# Fitting a minibinder to an Asp23/Gls24 family protein

The surface this binder covered had two parts: a stretch of strands and loops near the target's N-terminus, and a neighbouring, largely hydrophobic patch of helices. The target was a bacterial Asp23/Gls24 family envelope stress response protein, and the binder was a 94-residue minibinder.

Target sequence: MSDLHVDGMGVSAGVVETIVAIATQEVDGVASVGSAKVSGLRGMISNKVSGNTGIDVHIGENDHLTIAVHIVALYGAVLPELAESVRAAISDAVTTQVGAHIDSIDVYVEGLKRDR

Starting binder: MFEVYVNEDGNPYALVIEHKGKRYEFIFKFRGLYLTLLKIPKDVSKRARKFFKKLFRYKIKPPKVKLKKIAKSKLPPSILRMLRIFAFLFKALN

Here is the predicted structure of the unmutated complex.
Amino acid sequence: MSDLHVDGMGVSAGVVETIVAIATQEVDGVASVGSAKVSGLRGMISNKVSGNTGIDVHIGENDHLTIAVHIVALYGAVLPELAESVRAAISDAVTTQVGAHIDSIDVYVEGLKRDR
Amino acid sequence: MFEVYVNEDGNPYALVIEHKGKRYEFIFKFRGLYLTLLKIPKDVSKRARKFFKKLFRYKIKPPKVKLKKIAKSKLPPSILRMLRIFAFLFKALN
Repeated sequence: MSDLHVDGMGVSAGVVETIVAIATQEVDGVASVGSAKVSGLRGMISNKVSGNTGIDVHIGENDHLTIAVHIVALYGAVLPELAESVRAAISDAVTTQVGAHIDSIDVYVEGLKRDR
Repeated sequence: MFEVYVNEDGNPYALVIEHKGKRYEFIFKFRGLYLTLLKIPKDVSKRARKFFKKLFRYKIKPPKVKLKKIAKSKLPPSILRMLRIFAFLFKALN
């Protein structure tokens, strides 16, 4: 796992992934990040097995980011609009907090969940 | 908001974050390009404690040093950015 370098300081991919997870969870219509089994901030903290966070951050040699996020959406969400809201939230959060350039953000809807 | 304190050598060493009416003091050190936590406050949530120990290069015991508050405007921008990320993550997780 490589690190992102911004202004001569190292930012781990795990830090970037966490920022992405926080921003994604805050979007209305997102039930969770990742699959229903292992997803979101709790999955990242509660002793998860590697490779199942639902967030993939690739740090290119030019320190540009490629981000893929896997979500479970709530029933009734308008998926194209939800995906765009998630992309916007991630873009805003990463640019504001990290200051890194993002080449792309891909949103994958892995499933649906009823609100109750 | 957060406040930054430097040690006797002028290096950033403590970060105080105010969150929901409480003040949380972290002791840290930059080692090369990376922030290393040396002390996490006792009253942080279990989620936040687990997370910061996992994500940062943690050291067990800070030396006792005299600290002086520094204006954020006097910090190098890269250091200020790292501290802003830290504060953001803490507020989101705690």

Every structure and outcome here came from computational prediction, with nothing measured in an assay. Each round made one change to the parent, meaning the best design so far.

## Round 1: G32E

Introducing G32E into the binder was predicted to weaken binding. G32 sat in a binder loop and only grazed target M9. With glutamate there, the complex could not be modelled confidently, so its contacts offered no explanation. The loop may have needed glycine's backbone freedom.

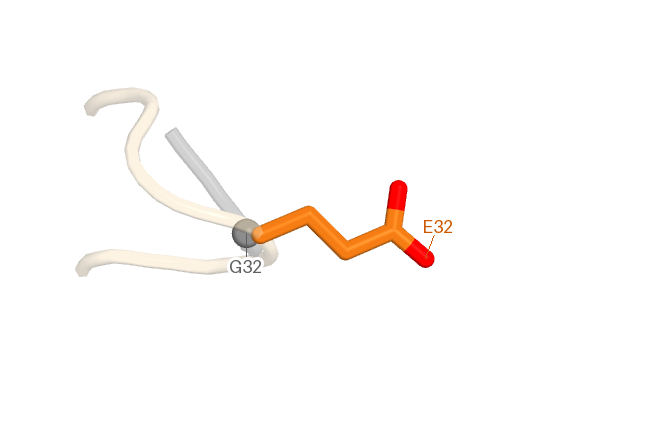
G32E, with the old side chain gray and the new one orange; target residues are blue in these close-ups, though none is near enough to appear here. Here and below, any dashes link polar atoms that lie close in one sampled model; the discussion ignores those that don't recur across predictions.

## Round 2: L55N

The L55N variant showed better predicted binding. Leucine, in the binder's first helix, had rested against target G14. Asparagine kept that contact and added a hydrogen bond to target S12, while binder F51 picked up target V15. A small amide probably suited this spot because it offered the serine a polar partner. This design became the parent.

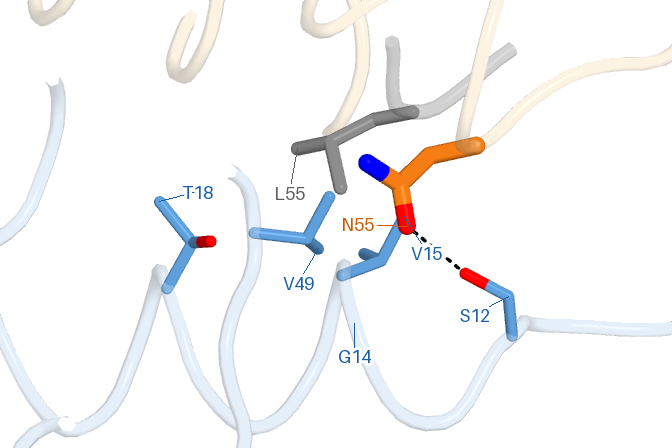
L55N with target S12, G14, V15, T18 and V49.

## Round 3: L93Y

Judged against the parent, L93Y greatly diminished predicted binding. L93, near the end of the binder's second helix, had leaned on target T18. The tyrosine variant gave no reliable model of the complex, so crowding by the larger ring was only a guess.

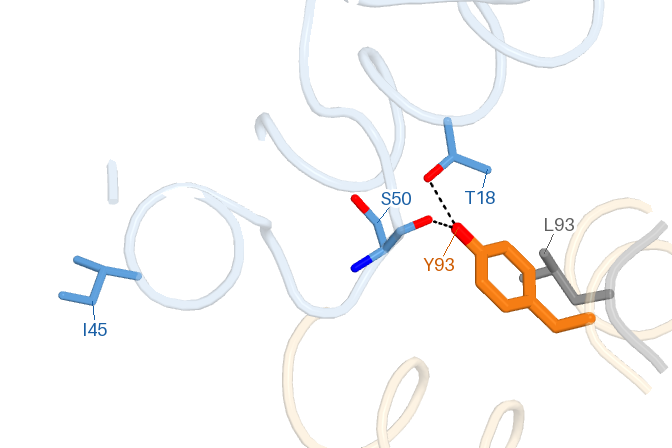
L93Y with target T18, I45 and S50.

## Round 4: L33G

The L33G variant looked like a better binder than the parent in the prediction. This binder loop residue had touched target G8 and M9 and formed a backbone-to-backbone hydrogen bond with target G10. Glycine kept only the hydrogen bond. Elsewhere, binder M82 gained contact with target V11, and binder R81 lost its salt bridge to target D7.

Removing the side chain may have let the two backbones settle together more comfortably. L33G joined L55N in the parent.

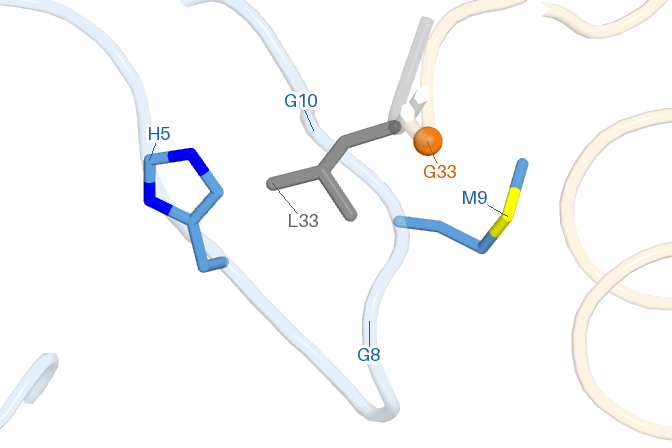
L33G with target H5, G8, M9 and G10.

## Round 5: I70V

With I70V in the binder, computed binding improved. Neither isoleucine nor the smaller valine made lasting contact with the target from this loop, so the contacts did not explain the gain. The change was carried forward alongside L55N and L33G.

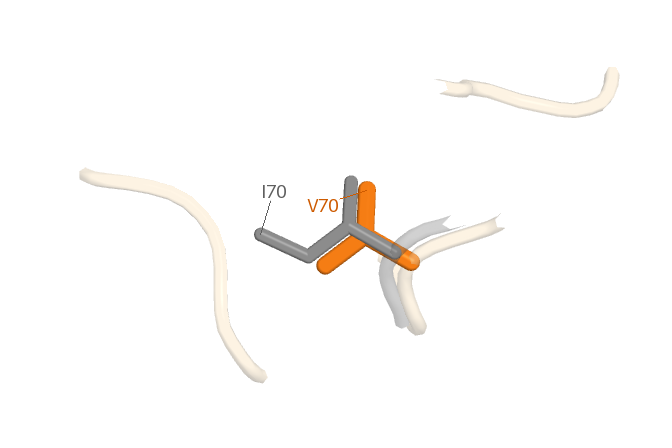
I70V, with no target residue close enough to draw.

## Round 6: H19D

The H19D variant showed poorer predicted binding. Neither residue engaged the target from this site in the binder's second strand, and the only new contact was between binder I85 and target V98. Aspartate tends to fit poorly in strands, so the cost may have arisen within the binder. The parent stayed.

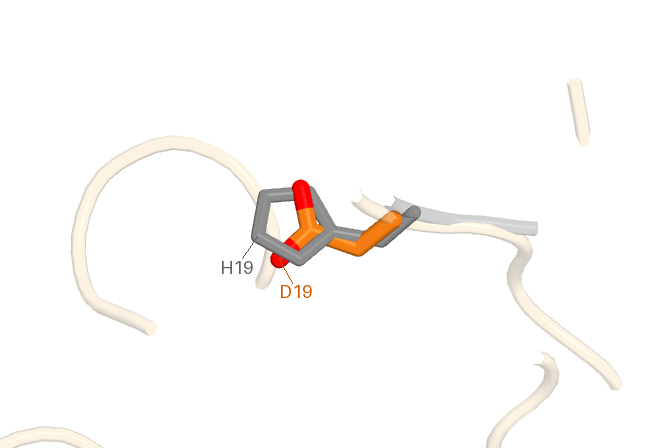
H19D, with no target residue in range.

## Round 7: K91F

Compared with the parent, K91F left predicted binding about the same. Although it lay in the binder's second helix, position 91 made no sustained target contact as lysine or phenylalanine. Binder F88 gained a contact with target I19, but the added ring apparently found nothing to cover. It was not kept.

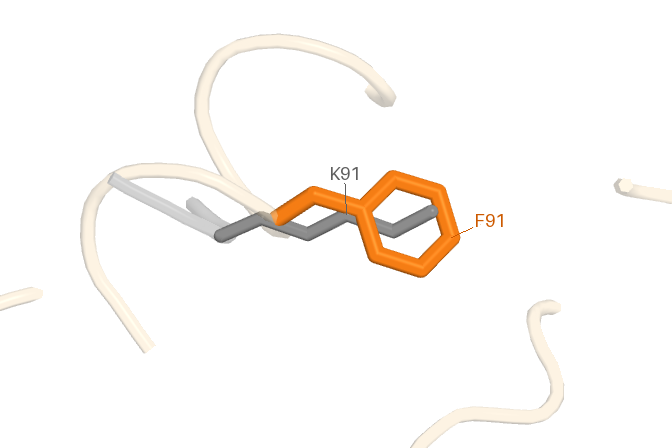
K91F, with no target residue near enough to show.

## Round 8: T36D

The T36D variant was modelled as a worse binder than the parent. Neither side chain, in the binder's fourth strand, held a contact with the target. Binder N55 gained target V15 and binder I85 gained target V98, which did not explain the decline. Trading strand-friendly threonine for aspartate may have unsettled the sheet. The change was dropped.

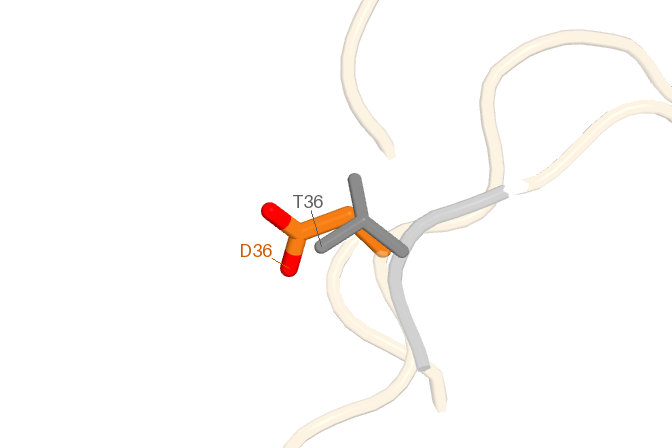
T36D, with no target residue within drawing distance.

## Round 9: I85R

Putting I85R into the binder was predicted to weaken binding sharply. Isoleucine, in the second helix, had packed against target Q97. Arginine instead reached target I19 and hydrogen-bonded to the Q97 backbone.

Meanwhile, binder R81 lost its own bond to that backbone and its contact with target V98, and binder L89 lost target V15. New contacts from binder N55 to target V15 and binder L93 to target T18 did not compensate. The long, charged side chain seemed to displace R81 and disturb a mostly nonpolar patch. The parent kept isoleucine.

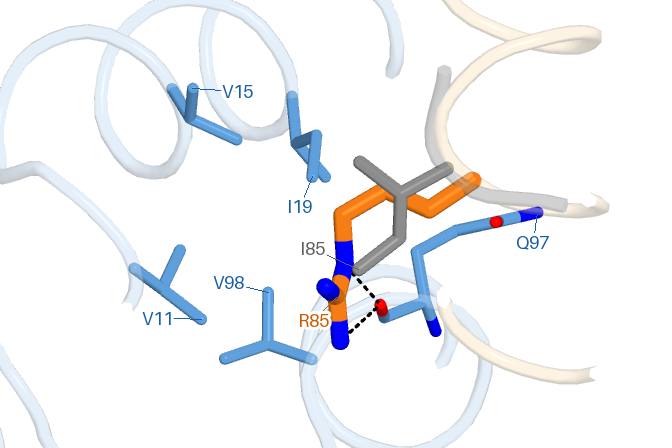
I85R with target V11, V15, I19, Q97 and V98.

## Round 10: Y34T

The Y34T variant showed far poorer predicted binding. From the binder's fourth strand, tyrosine had hydrogen-bonded to target D3 and H5 and lain against D3 and G10. Threonine retained none of this. It also has a hydroxyl, but presumably lacked the ring's reach and broad packing surface. Tyrosine stayed.

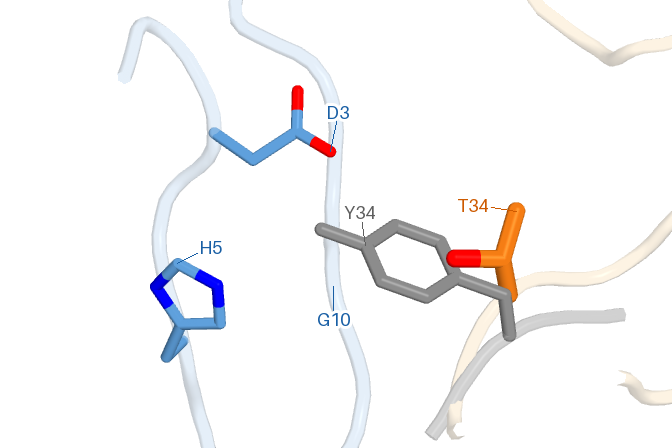
Y34T with target D3, H5 and G10.

## Round 11: K64D

Relative to the parent, K64D reduced computed binding. This binder loop position had no persistent target contact before or after, leaving the result unexplained by contacts. Reversing a charge might have lessened the basic binder's attraction to the acidic target. The change was discarded.

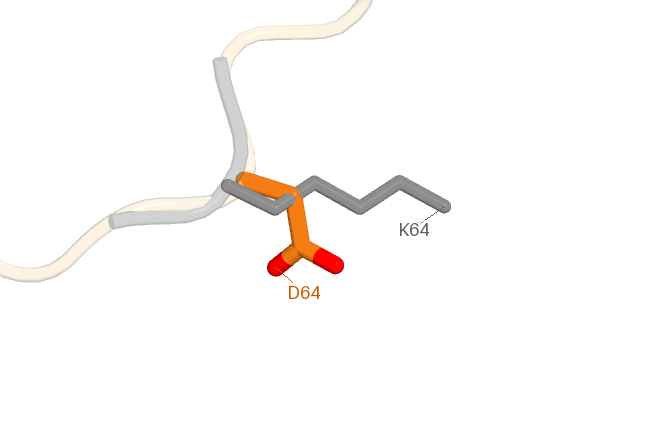
K64D, with no target residue close enough to appear.

## Round 12: L35F

The L35F variant looked like a much worse binder in the prediction. Leucine, in the binder's fourth strand, had only brushed target M9, and phenylalanine made no stable target contact. So small a loss hardly accounted for the result. The bulkier ring may have disrupted the binder's own packing next to Y34. Leucine remained.

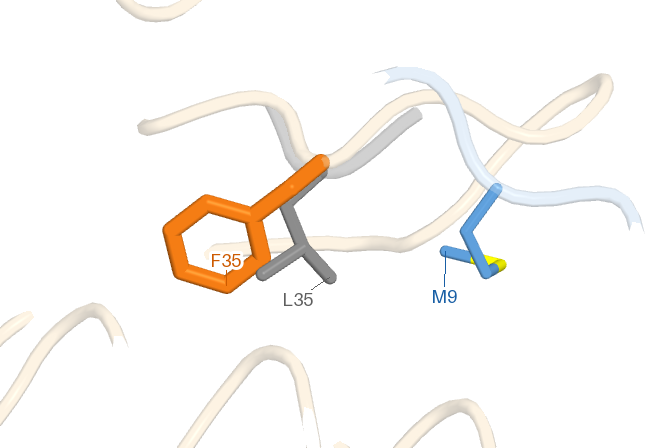
L35F with target M9.

## Round 13: G33S

When G33S was introduced, predicted binding weakened. Serine preserved the binder loop's backbone hydrogen bond with target G10, added a bond to the backbone of target G8, and touched target M9. Both serine and the original leucine thus made more contacts than glycine yet fared worse, suggesting that flexibility or close backbone approach mattered more here. Glycine was retained.

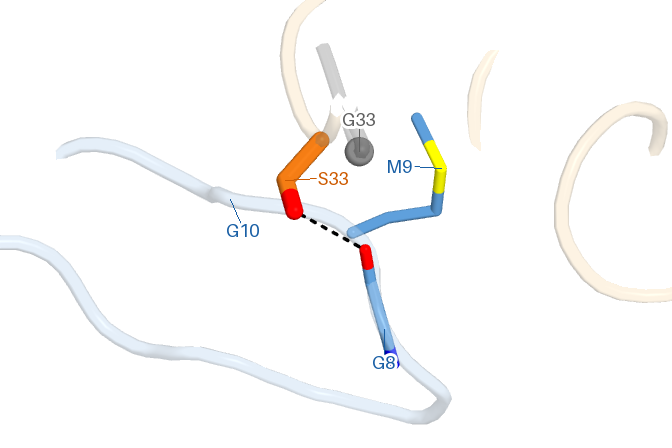
G33S with target G8, M9 and G10.

## Round 14: F51L

The F51L variant showed weaker modelled binding. Phenylalanine, in the binder's first helix, had spanned target V15 and T18, whereas leucine reached only T18. Binder N55 gained target V15 and binder F88 gained target I19, but these apparently could not replace the ring's coverage. The parent was unchanged.

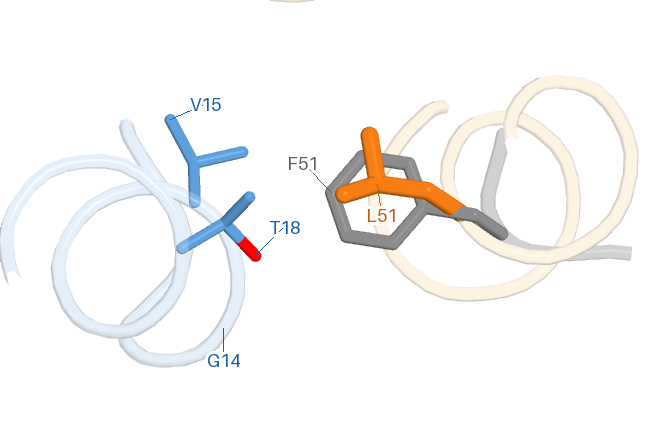
F51L with target G14, V15 and T18.

## Round 15: F51T

Set against the parent, F51T cut predicted binding severely. Threonine lost phenylalanine's contact with target V15 and scarcely reached T18. Binder R81 also lost its bond to the target Q97 backbone, although binder F88 gained target I19. The decline from phenylalanine to leucine to threonine suggested that this site rewarded a large nonpolar surface. Phenylalanine stayed.

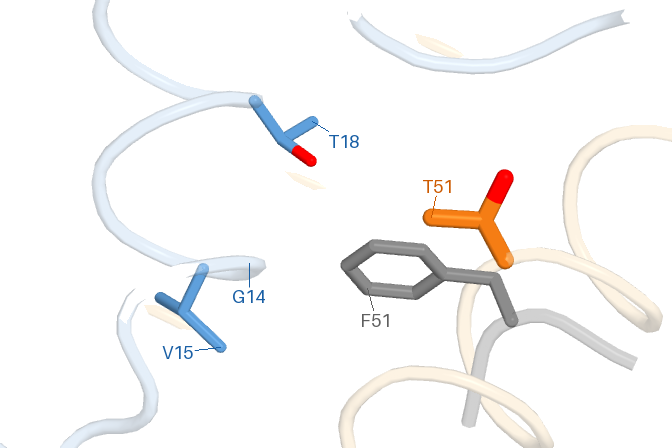
F51T with target G14, V15 and T18.

## Round 16: Y34D

The Y34D variant came out as a worse predicted binder than the parent. Aspartate gave up tyrosine's hydrogen bonds to target D3 and H5 and its packing on D3 and G10, and placed a negative charge near D3. Repulsion may have contributed, but neutral threonine had fared worse still, so losing tyrosine's contacts was the likelier common cause. The change was not kept.

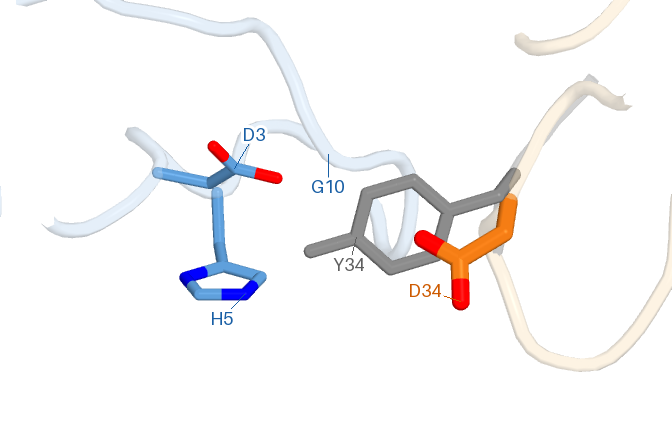
Y34D with target D3, H5 and G10.

## The final design

The best design combined L33G, L55N and I70V. Its interface was modelled confidently, and its predicted binding was far better than that of the starting binder.

Final binder: MFEVYVNEDGNPYALVIEHKGKRYEFIFKFRGGYLTLLKIPKDVSKRARKFFKKNFRYKIKPPKVKLKKVAKSKLPPSILRMLRIFAFLFKALN

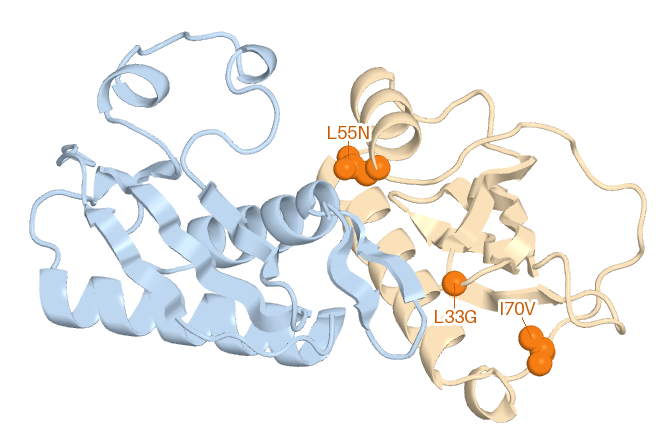
The whole final complex, with the target pale blue, the binder pale orange and the side chains that differ from the start as orange spheres.

## What this target wants

Along the target's N-terminal stretch, the predictions favored tyrosine at binder position 34 to reach target D3 and H5, and glycine at 33 to bond with the target G10 backbone. A small polar residue, asparagine, suited binder position 55 beside target S12. Binder F30, S78 and M82 covered target M9 in the final model, though these were never varied.

On the target's helices, the predictions favored a large aromatic at binder position 51, over target V15 and T18, and hydrophobic isoleucine at 85, against target Q97. Binder R81 bonded to the Q97 backbone, while F56, F88, L89 and A92 completed the packing around target V15, T18 and I22; these too went untested.

The predictions argued against shrinking binder Y34 or F51, putting arginine at 85, placing aromatics at 35 or 93, and adding acidic residues at 19, 32, 36 or 64. They also preferred valine at 70 despite its lack of target contact. Extra contacts alone did not ensure better predicted binding.